# Mutational analysis of an antibody Fv designed against a CoA-binding protein

Target, a CoA-binding protein from Bacteria candidate phyla (possibly a single domain): MKIALFGASPRPDSLALKIQNHTISWNQTFLPINPKYEEIDGIKTYPDLTSLPEMPDLVVFMTNPQISLTLLDQVATKKVKKVWFQPGSFDDSVISKAETLGLKINTTHCILVAPQNLVEEFVNKD

Starting Fv: VH: EVQLVESGGGLVQPGRSLRLSCTTSGFKFRFYAISWFRQAPGKGLEWVGFITYYSLGGTAEYAAFVKGRFTISRDDSRSIAYLQMTSLKPEDTAVYYCSRYNGGFYKPVYWGQGTLVTVSS VL: DILMTQTPLSLSVTPGQPASISCKSSQSRPNDYLKFFLYWYLQKPGQSPQLLIYEASKRSSGVPERFSGSGSGTDFTLKIRRVEAEDVGVYYCMQAVYPRPTFGQGTKVEIK

Folding the sequences together gives this model.
Amino acid sequence: MKIALFGASPRPDSLALKIQNHTISWNQTFLPINPKYEEIDGIKTYPDLTSLPEMPDLVVFMTNPQISLTLLDQVATKKVKKVWFQPGSFDDSVISKAETLGLKINTTHCILVAPQNLVEEFVNKD
Amino acid sequence: EVQLVESGGGLVQPGRSLRLSCTTSGFKFRFYAISWFRQAPGKGLEWVGFITYYSLGGTAEYAAFVKGRFTISRDDSRSIAYLQMTSLKPEDTAVYYCSRYNGGFYKPVYWGQGTLVTVSS
Amino acid sequence: DILMTQTPLSLSVTPGQPASISCKSSQSRPNDYLKFFLYWYLQKPGQSPQLLIYEASKRSSGVPERFSGSGSGTDFTLKIRRVEAEDVGVYYCMQAVYPRPTFGQGTKVEIK
Repeated sequence: MKIALFGASPRPDSLALKIQNHTISWNQTFLPINPKYEEIDGIKTYPDLTSLPEMPDLVVFMTNPQISLTLLDQVATKKVKKVWFQPGSFDDSVISKAETLGLKINTTHCILVAPQNLVEEFVNKD
Repeated sequence: EVQLVESGGGLVQPGRSLRLSCTTSGFKFRFYAISWFRQAPGKGLEWVGFITYYSLGGTAEYAAFVKGRFTISRDDSRSIAYLQMTSLKPEDTAVYYCSRYNGGFYKPVYWGQGTLVTVSS
Repeated sequence: DILMTQTPLSLSVTPGQPASISCKSSQSRPNDYLKFFLYWYLQKPGQSPQLLIYEASKRSSGVPERFSGSGSGTDFTLKIRRVEAEDVGVYYCMQAVYPRPTFGQGTKVEIK
């Protein structure tokens, strides 16, 4: 599966970099998004969702809720249907917008500790 | 404001059943997992179980001591979670709390005030 | 299940003196990840638990600076720089790594 991350970061010991390494260890395509960087740990980084070379199957959010709320517009434009909110990336306004957009969302699990098959089922089932 | 209020506690004889309610407000209930915890008099906090929301399968998980005696359910239209307890034993005597997880581990866990269940002959 | 072991289980402190509480996990999970899911609670007499520390070291809103948390791997510590009368109660560490949160046994803090 192809996984995009809003809020990718090159900082050592960051949760974002741990997520990058974690998903690569699953033999999955990782698509980091952060307009501040051209590359993170050897992986081409993109300024926004619309500039990705491939359609992601899952969009993961590591941004604060105010930024997450804005970035949902890009999710709607790209017609991505499945969104994974990391802890701290959402509030009720973000949930309300995601609901209005008809998205399948995760607000319970952290991708670093969720079983890989749970994430695969989330992506593969409607 | 996020609120959780437990109700349905009381005195019950061993072997009987009791259903606790967790009435919630101030958040999008259908998008949150709900946990139950308990605390026996003079003892520490203990996790009872939780229920996920429907986008994650709507499944429940339980602590080992439950051994099939308790069932957690939810009514998303009313924003209420339930703890159905059967085959109650004196060691189930406790204050029962419901709590909302914040989708992980960066946010405060919101707690109700608790409801006392006393299992006694 | 991840077991959380607190020491000491009881602590009697002269007002104004420091207090320190240890919490150790049984370690069946990645050690660096545990700190992001490590919480400290205070339960004052007759009250529900209230959050003091999240992510092992971050103070919750309104928590005085005399409370600090630290640790990584399997070993975590809560410190109170100068204990005050309002700090009396039972302190719990909790891990909340999916799917099963577990608590330490609690540490009762009293003023002597």

In the starting model, the heavy chain meets the target helix bearing Asp92, Ile95 and Glu99 and the segment from Ile105 to Cys110. The light chain covers target Leu15, Lys18 and the loop through Val113.

All structures and effects are computed rather than measured, with outcomes obtained by comparing predicted interfaces. Each step mutates the best design so far, the incumbent, and is judged against it. Numbering is sequential along each chain. Fv residues are labelled heavy-chain or light-chain; unlabelled residues belong to the target.

## Step 1: Heavy-chain Arg30Phe and Ala33Glu

With heavy-chain Arg30Phe and Ala33Glu, both in CDR-H1, predicted binding is much weaker. The arginine formed a salt bridge with Glu99, and the alanine lay against Thr108. The variant cannot be placed reliably, but phenylalanine cannot pair with an acid, and glutamate may be too large or too charged for the alanine's space.

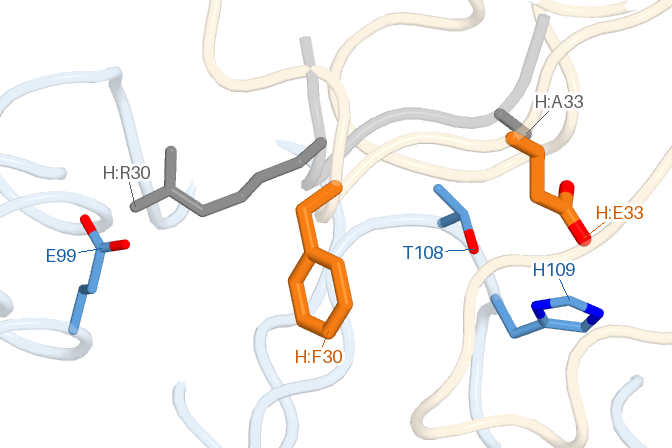
Heavy-chain Arg30Phe and Ala33Glu near Glu99, Thr108 and His109, with old side chains gray, new ones orange and target residues blue. Only one of the repeated predictions is pictured each time, with dashes for its possible hydrogen bonds; the description keeps to bonds found in a majority of the models.

## Step 2: Heavy-chain Tyr32Glu and light-chain Tyr98Arg

Heavy-chain Tyr32Glu with light-chain Tyr98Arg scores far below the incumbent. The heavy-chain tyrosine contacted Phe90 and Ile95 and hydrogen-bonded to Asp92; the light-chain one, in CDR-L3, covered His109, Val113 and Pro115. No dependable pose emerges. Both mutations put charge on largely nonpolar surfaces, and the glutamate may also repel Asp92.

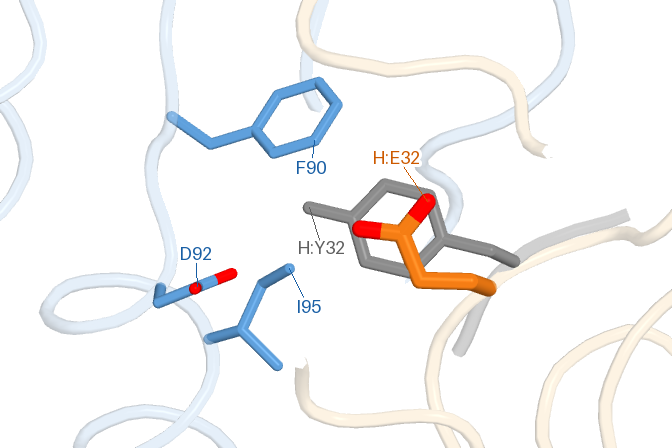
Heavy-chain Tyr32Glu beside Phe90, Asp92 and Ile95.

## Step 3: Heavy-chain Phe31Asn and light-chain Tyr33Gln

Heavy-chain Phe31Asn plus light-chain Tyr33Gln is strongly disfavored by the calculation. The phenylalanine rested on Ile95, Glu99 and Ile105, with a backbone hydrogen bond to Thr107. The CDR-L1 tyrosine touched Lys18 and Leu112. The new pose is uncertain, but smaller polar amides probably cover these surfaces poorly.

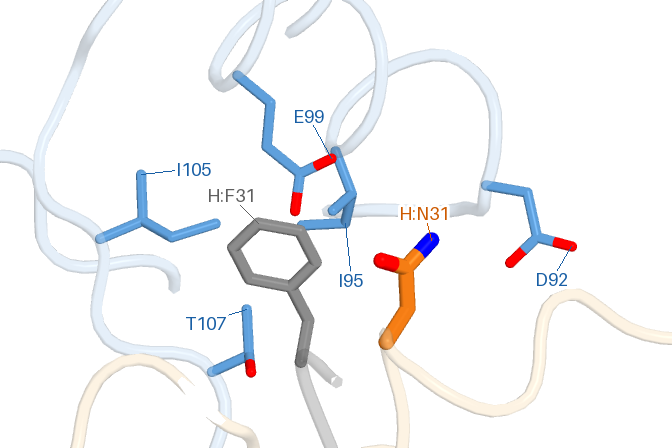
Heavy-chain Phe31Asn with Ile95, Glu99, Ile105 and Thr107.

## Step 4: Heavy-chain Lys28Tyr and light-chain Phe37Leu

After heavy-chain Lys28Tyr and light-chain Phe37Leu, predicted binding is sharply reduced. The lysine lay along Ile95 and Ser96, hydrogen-bonding to the serine and pairing with Glu99, while the phenylalanine covered Cys110 and Val113. The prediction does not settle on a pose. Either the lost charge or the lost ring could be responsible.

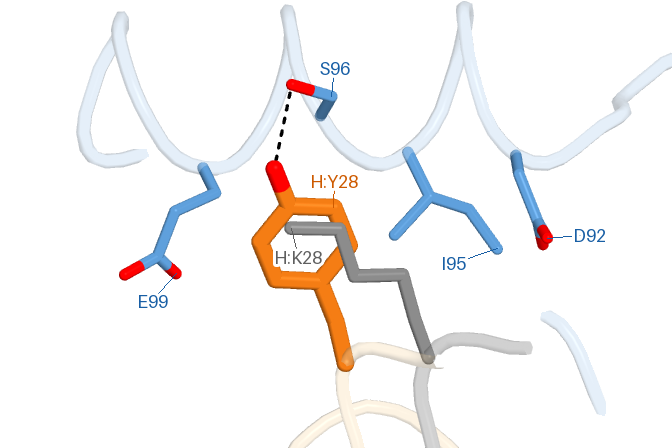
Heavy-chain Lys28Tyr next to Ile95, Ser96 and Glu99.

## Step 5: Heavy-chain Tyr32Glu and Gly103Phe

Heavy-chain Tyr32Glu and Gly103Phe together underperform in silico by a wide margin. The CDR-H3 glycine only grazed Pro87, Phe90, Thr107 and Thr108, and the variant has no trustworthy pose. The glutamate is shared with step 2, which casts suspicion on an acid near Asp92, although it is not tested alone.

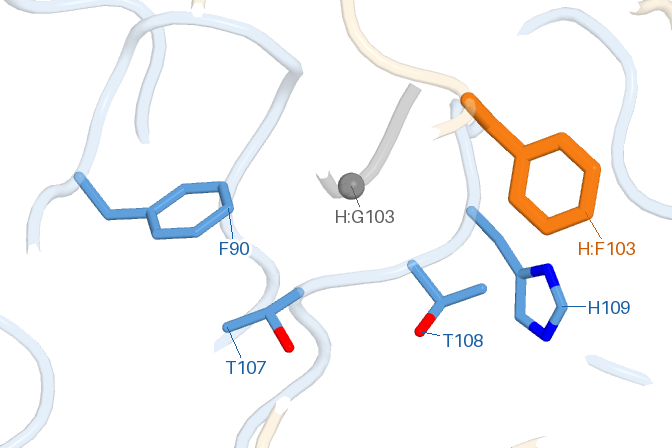
Heavy-chain Gly103Phe, laid onto the earlier design's pose, near Phe90, Thr107, Thr108 and His109.

## Step 6: Heavy-chain Phe31Tyr and Tyr53Ile

With heavy-chain Phe31Tyr and Tyr53Ile, predicted binding is improved, and the variant becomes the incumbent. The new tyrosine keeps the phenylalanine's contacts and adds a hydrogen bond to Glu99, as suits a hydroxyl beside a carboxylate. In CDR-H2, isoleucine trades the old tyrosine's hydrogen bonds to Ile105 and Thr107 for packing against Thr108.

Heavy-chain Ser55 now bonds to the Ile105 backbone, perhaps compensating. Heavy-chain Leu56 reaches Trp84 and the light-chain Asn31 backbone bonds to Lys18, while heavy-chain Tyr32 loses its bond to Asp92. The gain cannot be assigned to either mutation alone.

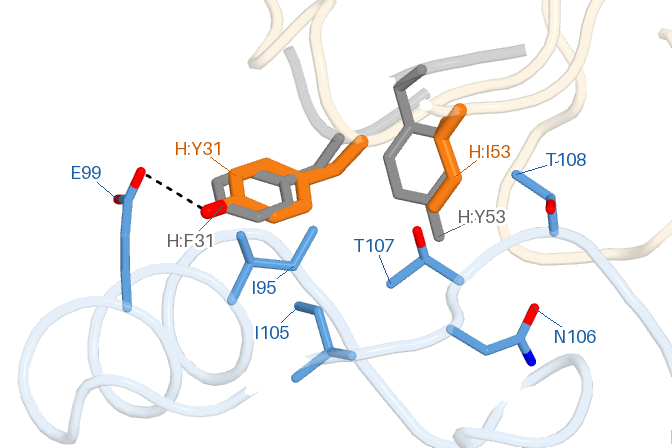
Heavy-chain Phe31Tyr and Tyr53Ile with Ile95, Glu99, Ile105, Thr107 and Thr108.

## Step 7: Heavy-chain Arg30Thr and Gly103Ser

Heavy-chain Arg30Thr and Gly103Ser leave predicted binding essentially unchanged, so neither is kept. Threonine gives up the Glu99 salt bridge, whereas serine touches Phe90 and hydrogen-bonds to the Gly88 backbone. Heavy-chain Tyr32 regains its Asp92 bond, and heavy-chain Tyr106 meets Pro87. These changes may cancel, or the salt bridge may contribute little.

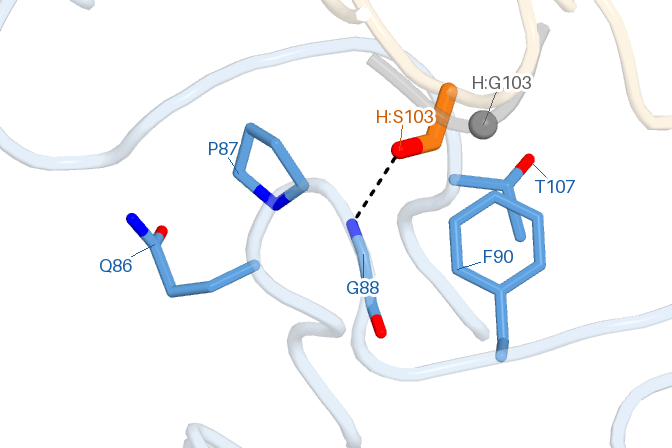
Heavy-chain Gly103Ser beside Pro87, Gly88 and Phe90.

## Step 8: Light-chain Pro30Tyr and Val97Ile

Light-chain Pro30Tyr with Val97Ile outperforms the incumbent in silico and replaces it. Neither the proline nor the tyrosine makes a persistent target contact here. Isoleucine sits against Val113 as valine did, and the light-chain Asn31 bond to Lys18 disappears. The extra carbon may improve nonpolar packing, but the contacts do not explain the gain.

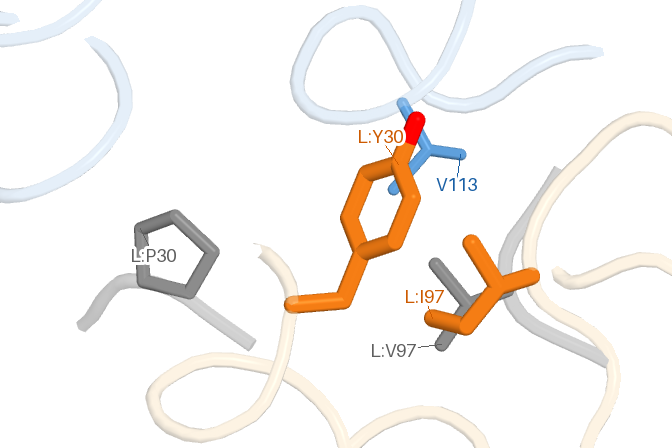
Light-chain Val97Ile and Pro30Tyr, shown with Val113.

## Step 9: Heavy-chain Arg30Lys and Gly103Leu

Heavy-chain Arg30Lys plus Gly103Leu scores level with the incumbent and is not retained. Lysine preserves the positive charge and the Glu99 salt bridge. Leucine exchanges the glycine's glancing contacts around Pro87 and Phe90 for equally faint ones with Thr108 and His109, so its bulk appears tolerated but unproductive.

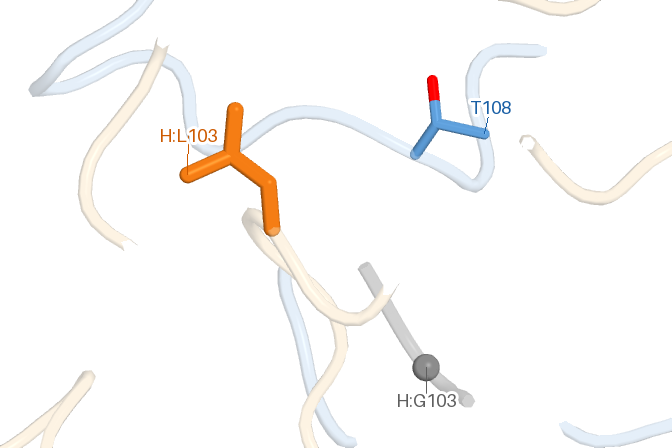
Heavy-chain Gly103Leu near Thr108, with the old binder laid onto the new pose.

## Step 10: Light-chain Tyr33His and Phe36Trp

For light-chain Tyr33His and Phe36Trp, the calculation shows no clear preference, and the incumbent stays. Histidine keeps the tyrosine's contact with Leu112 but not with Lys18, and tryptophan takes over the phenylalanine's packing on Leu15. This patch seems to accept rings of different sizes.

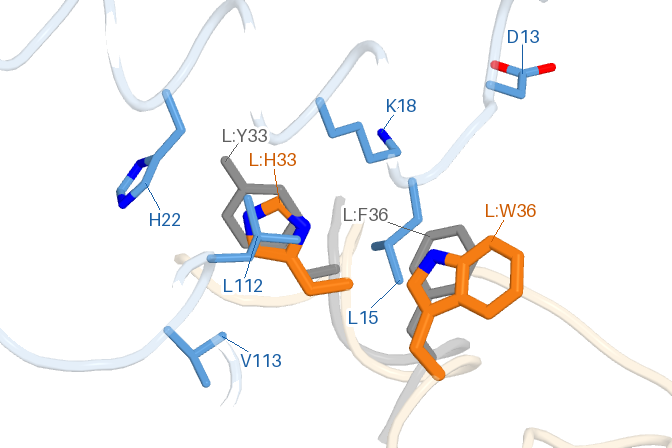
Light-chain Tyr33His and Phe36Trp with Leu15, Lys18, Leu112 and Val113.

## Step 11: Heavy-chain Gly58Ser and Gly103Arg

With heavy-chain Gly58Ser and Gly103Arg, predicted binding is stronger, and both are carried forward. The serine, like the CDR-H2 glycine it replaces, has no stable target contact. Arginine packs against Phe90 and Asp91, where glycine only skimmed the loop. Its long, positive side chain plausibly suits this aromatic and acidic pair, although no salt bridge is modelled and the serine could contribute indirectly.

Heavy-chain Phe105 gains contact with Gly88, and heavy-chain Tyr106 hydrogen-bonds to the Cys110 backbone. Heavy-chain Arg30 loses its Glu99 salt bridge, and heavy-chain Leu56 leaves Asn106.

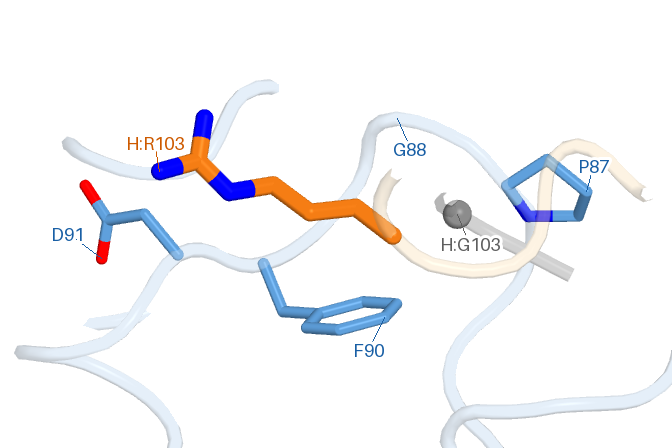
Heavy-chain Gly103Arg with Pro87, Gly88, Phe90 and Asp91.

## Step 12: Heavy-chain Leu56Gln and light-chain Tyr33Ile

Heavy-chain Leu56Gln and light-chain Tyr33Ile make no appreciable difference to predicted binding and are set aside. The leucine lay against Trp84, His109, Leu118 and Phe122; glutamine instead hydrogen-bonds to Asn106, Thr107 and Thr108. Isoleucine preserves the contacts with Lys18 and Leu112.

The pose shifts: heavy-chain Arg30 replaces heavy-chain Lys28 as the partner of Glu99, and heavy-chain Tyr31 moves from Glu99 toward Asp92 and Ser96. The new polar contacts apparently only offset what is lost.

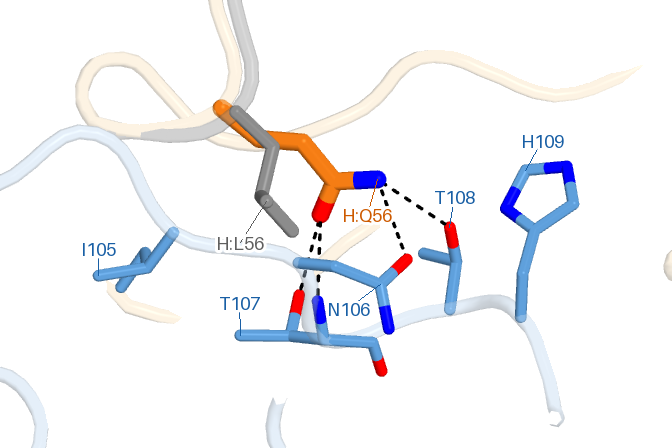
Heavy-chain Leu56Gln near Asn106, Thr107 and Thr108, with the old binder laid onto the new pose.

## Step 13: Heavy-chain Ala33Leu and Leu56Gln

The calculation heavily disfavors heavy-chain Ala33Leu combined with Leu56Gln. The new leucine still touches Thr108, while the glutamine bonds and the pose shifts much as in step 12. Because the glutamine was tolerated there, albeit with a different partner mutation, crowding by leucine at Thr108 is the likelier cause.

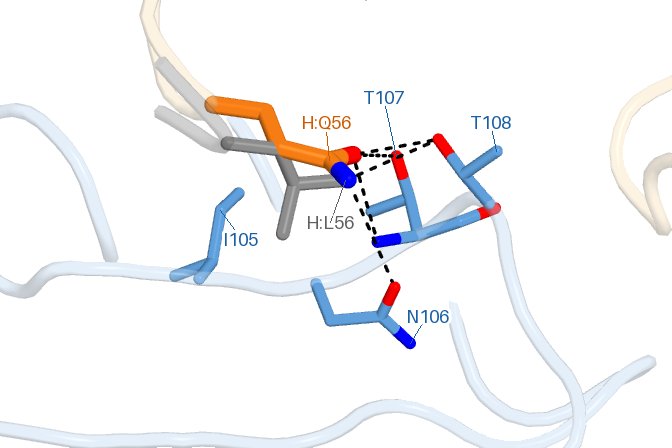
Heavy-chain Leu56Gln with Ile105, Asn106, Thr107 and Thr108, the old binder laid onto the new pose.

## Step 14: Heavy-chain Ala33Gly and Gly104Asn

Heavy-chain Ala33Gly with Gly104Asn scores below the incumbent. Removing the alanine's methyl group leaves only slight contact with Thr108. Asparagine loses the CDR-H3 glycine's backbone-to-backbone hydrogen bond with Thr107 and merely brushes Gly88. Heavy-chain Phe50 also loses His109, and heavy-chain Tyr106 loses Val113, suggesting a wider loosening.

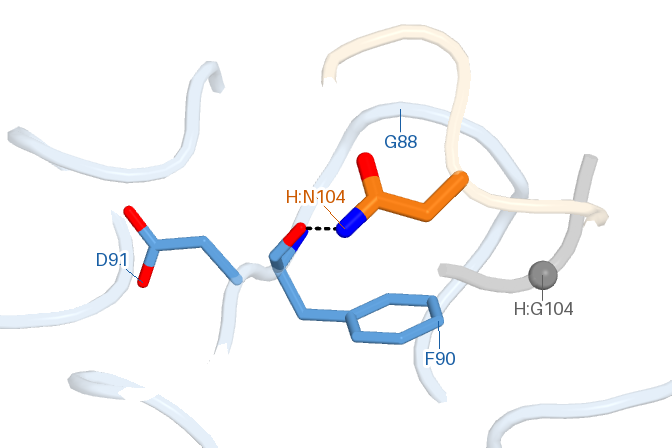
Heavy-chain Gly104Asn near Gly88, Phe90 and Asp91, with the old binder laid onto the new pose.

## Step 15: Heavy-chain Phe50Ser and Gly104Ser

Predicted binding is reduced with heavy-chain Phe50Ser and Gly104Ser. Neither serine holds a target contact, so the ring's packing on His109 and the backbone bond to Thr107 both vanish. Heavy-chain Tyr106 also loses His109, Cys110 and Val113. Both replacements of heavy-chain Gly104 break the same bond, suggesting that this close approach needs glycine, although neither is isolated.

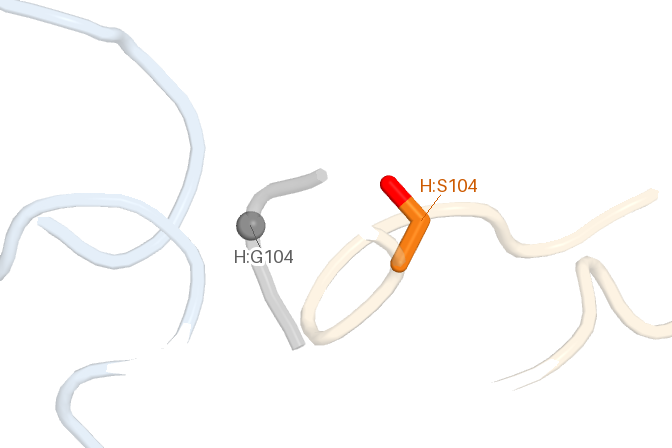
Heavy-chain Gly104Ser, with the old binder laid onto the new pose and no target residue close enough to draw.

## Final design

The best design is that of step 11, which scores far above the start and has a confidently predicted interface. It carries heavy-chain Phe31Tyr, Tyr53Ile, Gly58Ser and Gly103Arg, and light-chain Pro30Tyr and Val97Ile. In its model, light-chain Tyr30 also reaches Val113, and heavy-chain Tyr32 bonds to Asp92.

Final Fv: VH: EVQLVESGGGLVQPGRSLRLSCTTSGFKFRYYAISWFRQAPGKGLEWVGFITIYSLGSTAEYAAFVKGRFTISRDDSRSIAYLQMTSLKPEDTAVYYCSRYNRGFYKPVYWGQGTLVTVSS VL: DILMTQTPLSLSVTPGQPASISCKSSQSRYNDYLKFFLYWYLQKPGQSPQLLIYEASKRSSGVPERFSGSGSGTDFTLKIRRVEAEDVGVYYCMQAIYPRPTFGQGTKVEIK

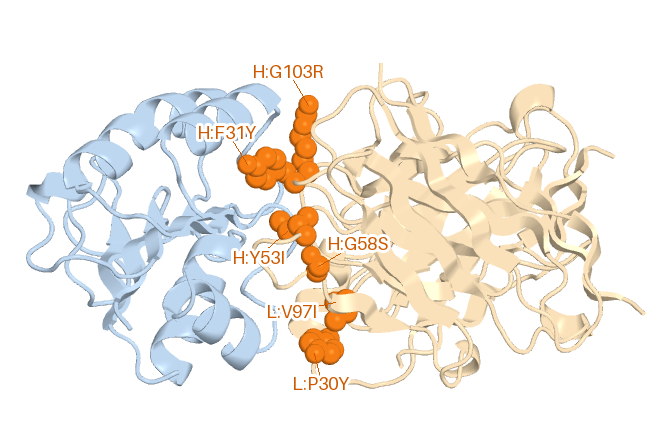
The final complex, with the target pale blue, the binder pale orange and side chains that differ from the start as orange spheres.

## What the target favors

Every step changes a pair of residues, so single-position preferences are inferences. Along the acidic helix, the predictions favor heavy-chain Lys28, Tyr31 and Tyr32, which cover Ile95 while supplying a positive charge or hydroxyl to Glu99 and Asp92. Heavy-chain Arg103 suits the neighboring Phe90 and Asp91, whereas heavy-chain Arg30 appears replaceable.

Around Thr107 to His109, they favor a close fit: alanine at heavy-chain position 33, glycine at 104, and packing from heavy-chain Phe50, Ile53 and Tyr106. Near Cys110, Val113 and Pro115, they favor hydrophobic and aromatic side chains, namely light-chain Phe37, Ile97 and Tyr98. Light-chain positions 33 and 36 and heavy-chain position 56 allow some variation.

The changes to avoid, according to the predictions, are an acid near Asp92, charged or small polar replacements for the central aromatic rings, resizing heavy-chain Ala33 and adding a side chain to heavy-chain Gly104.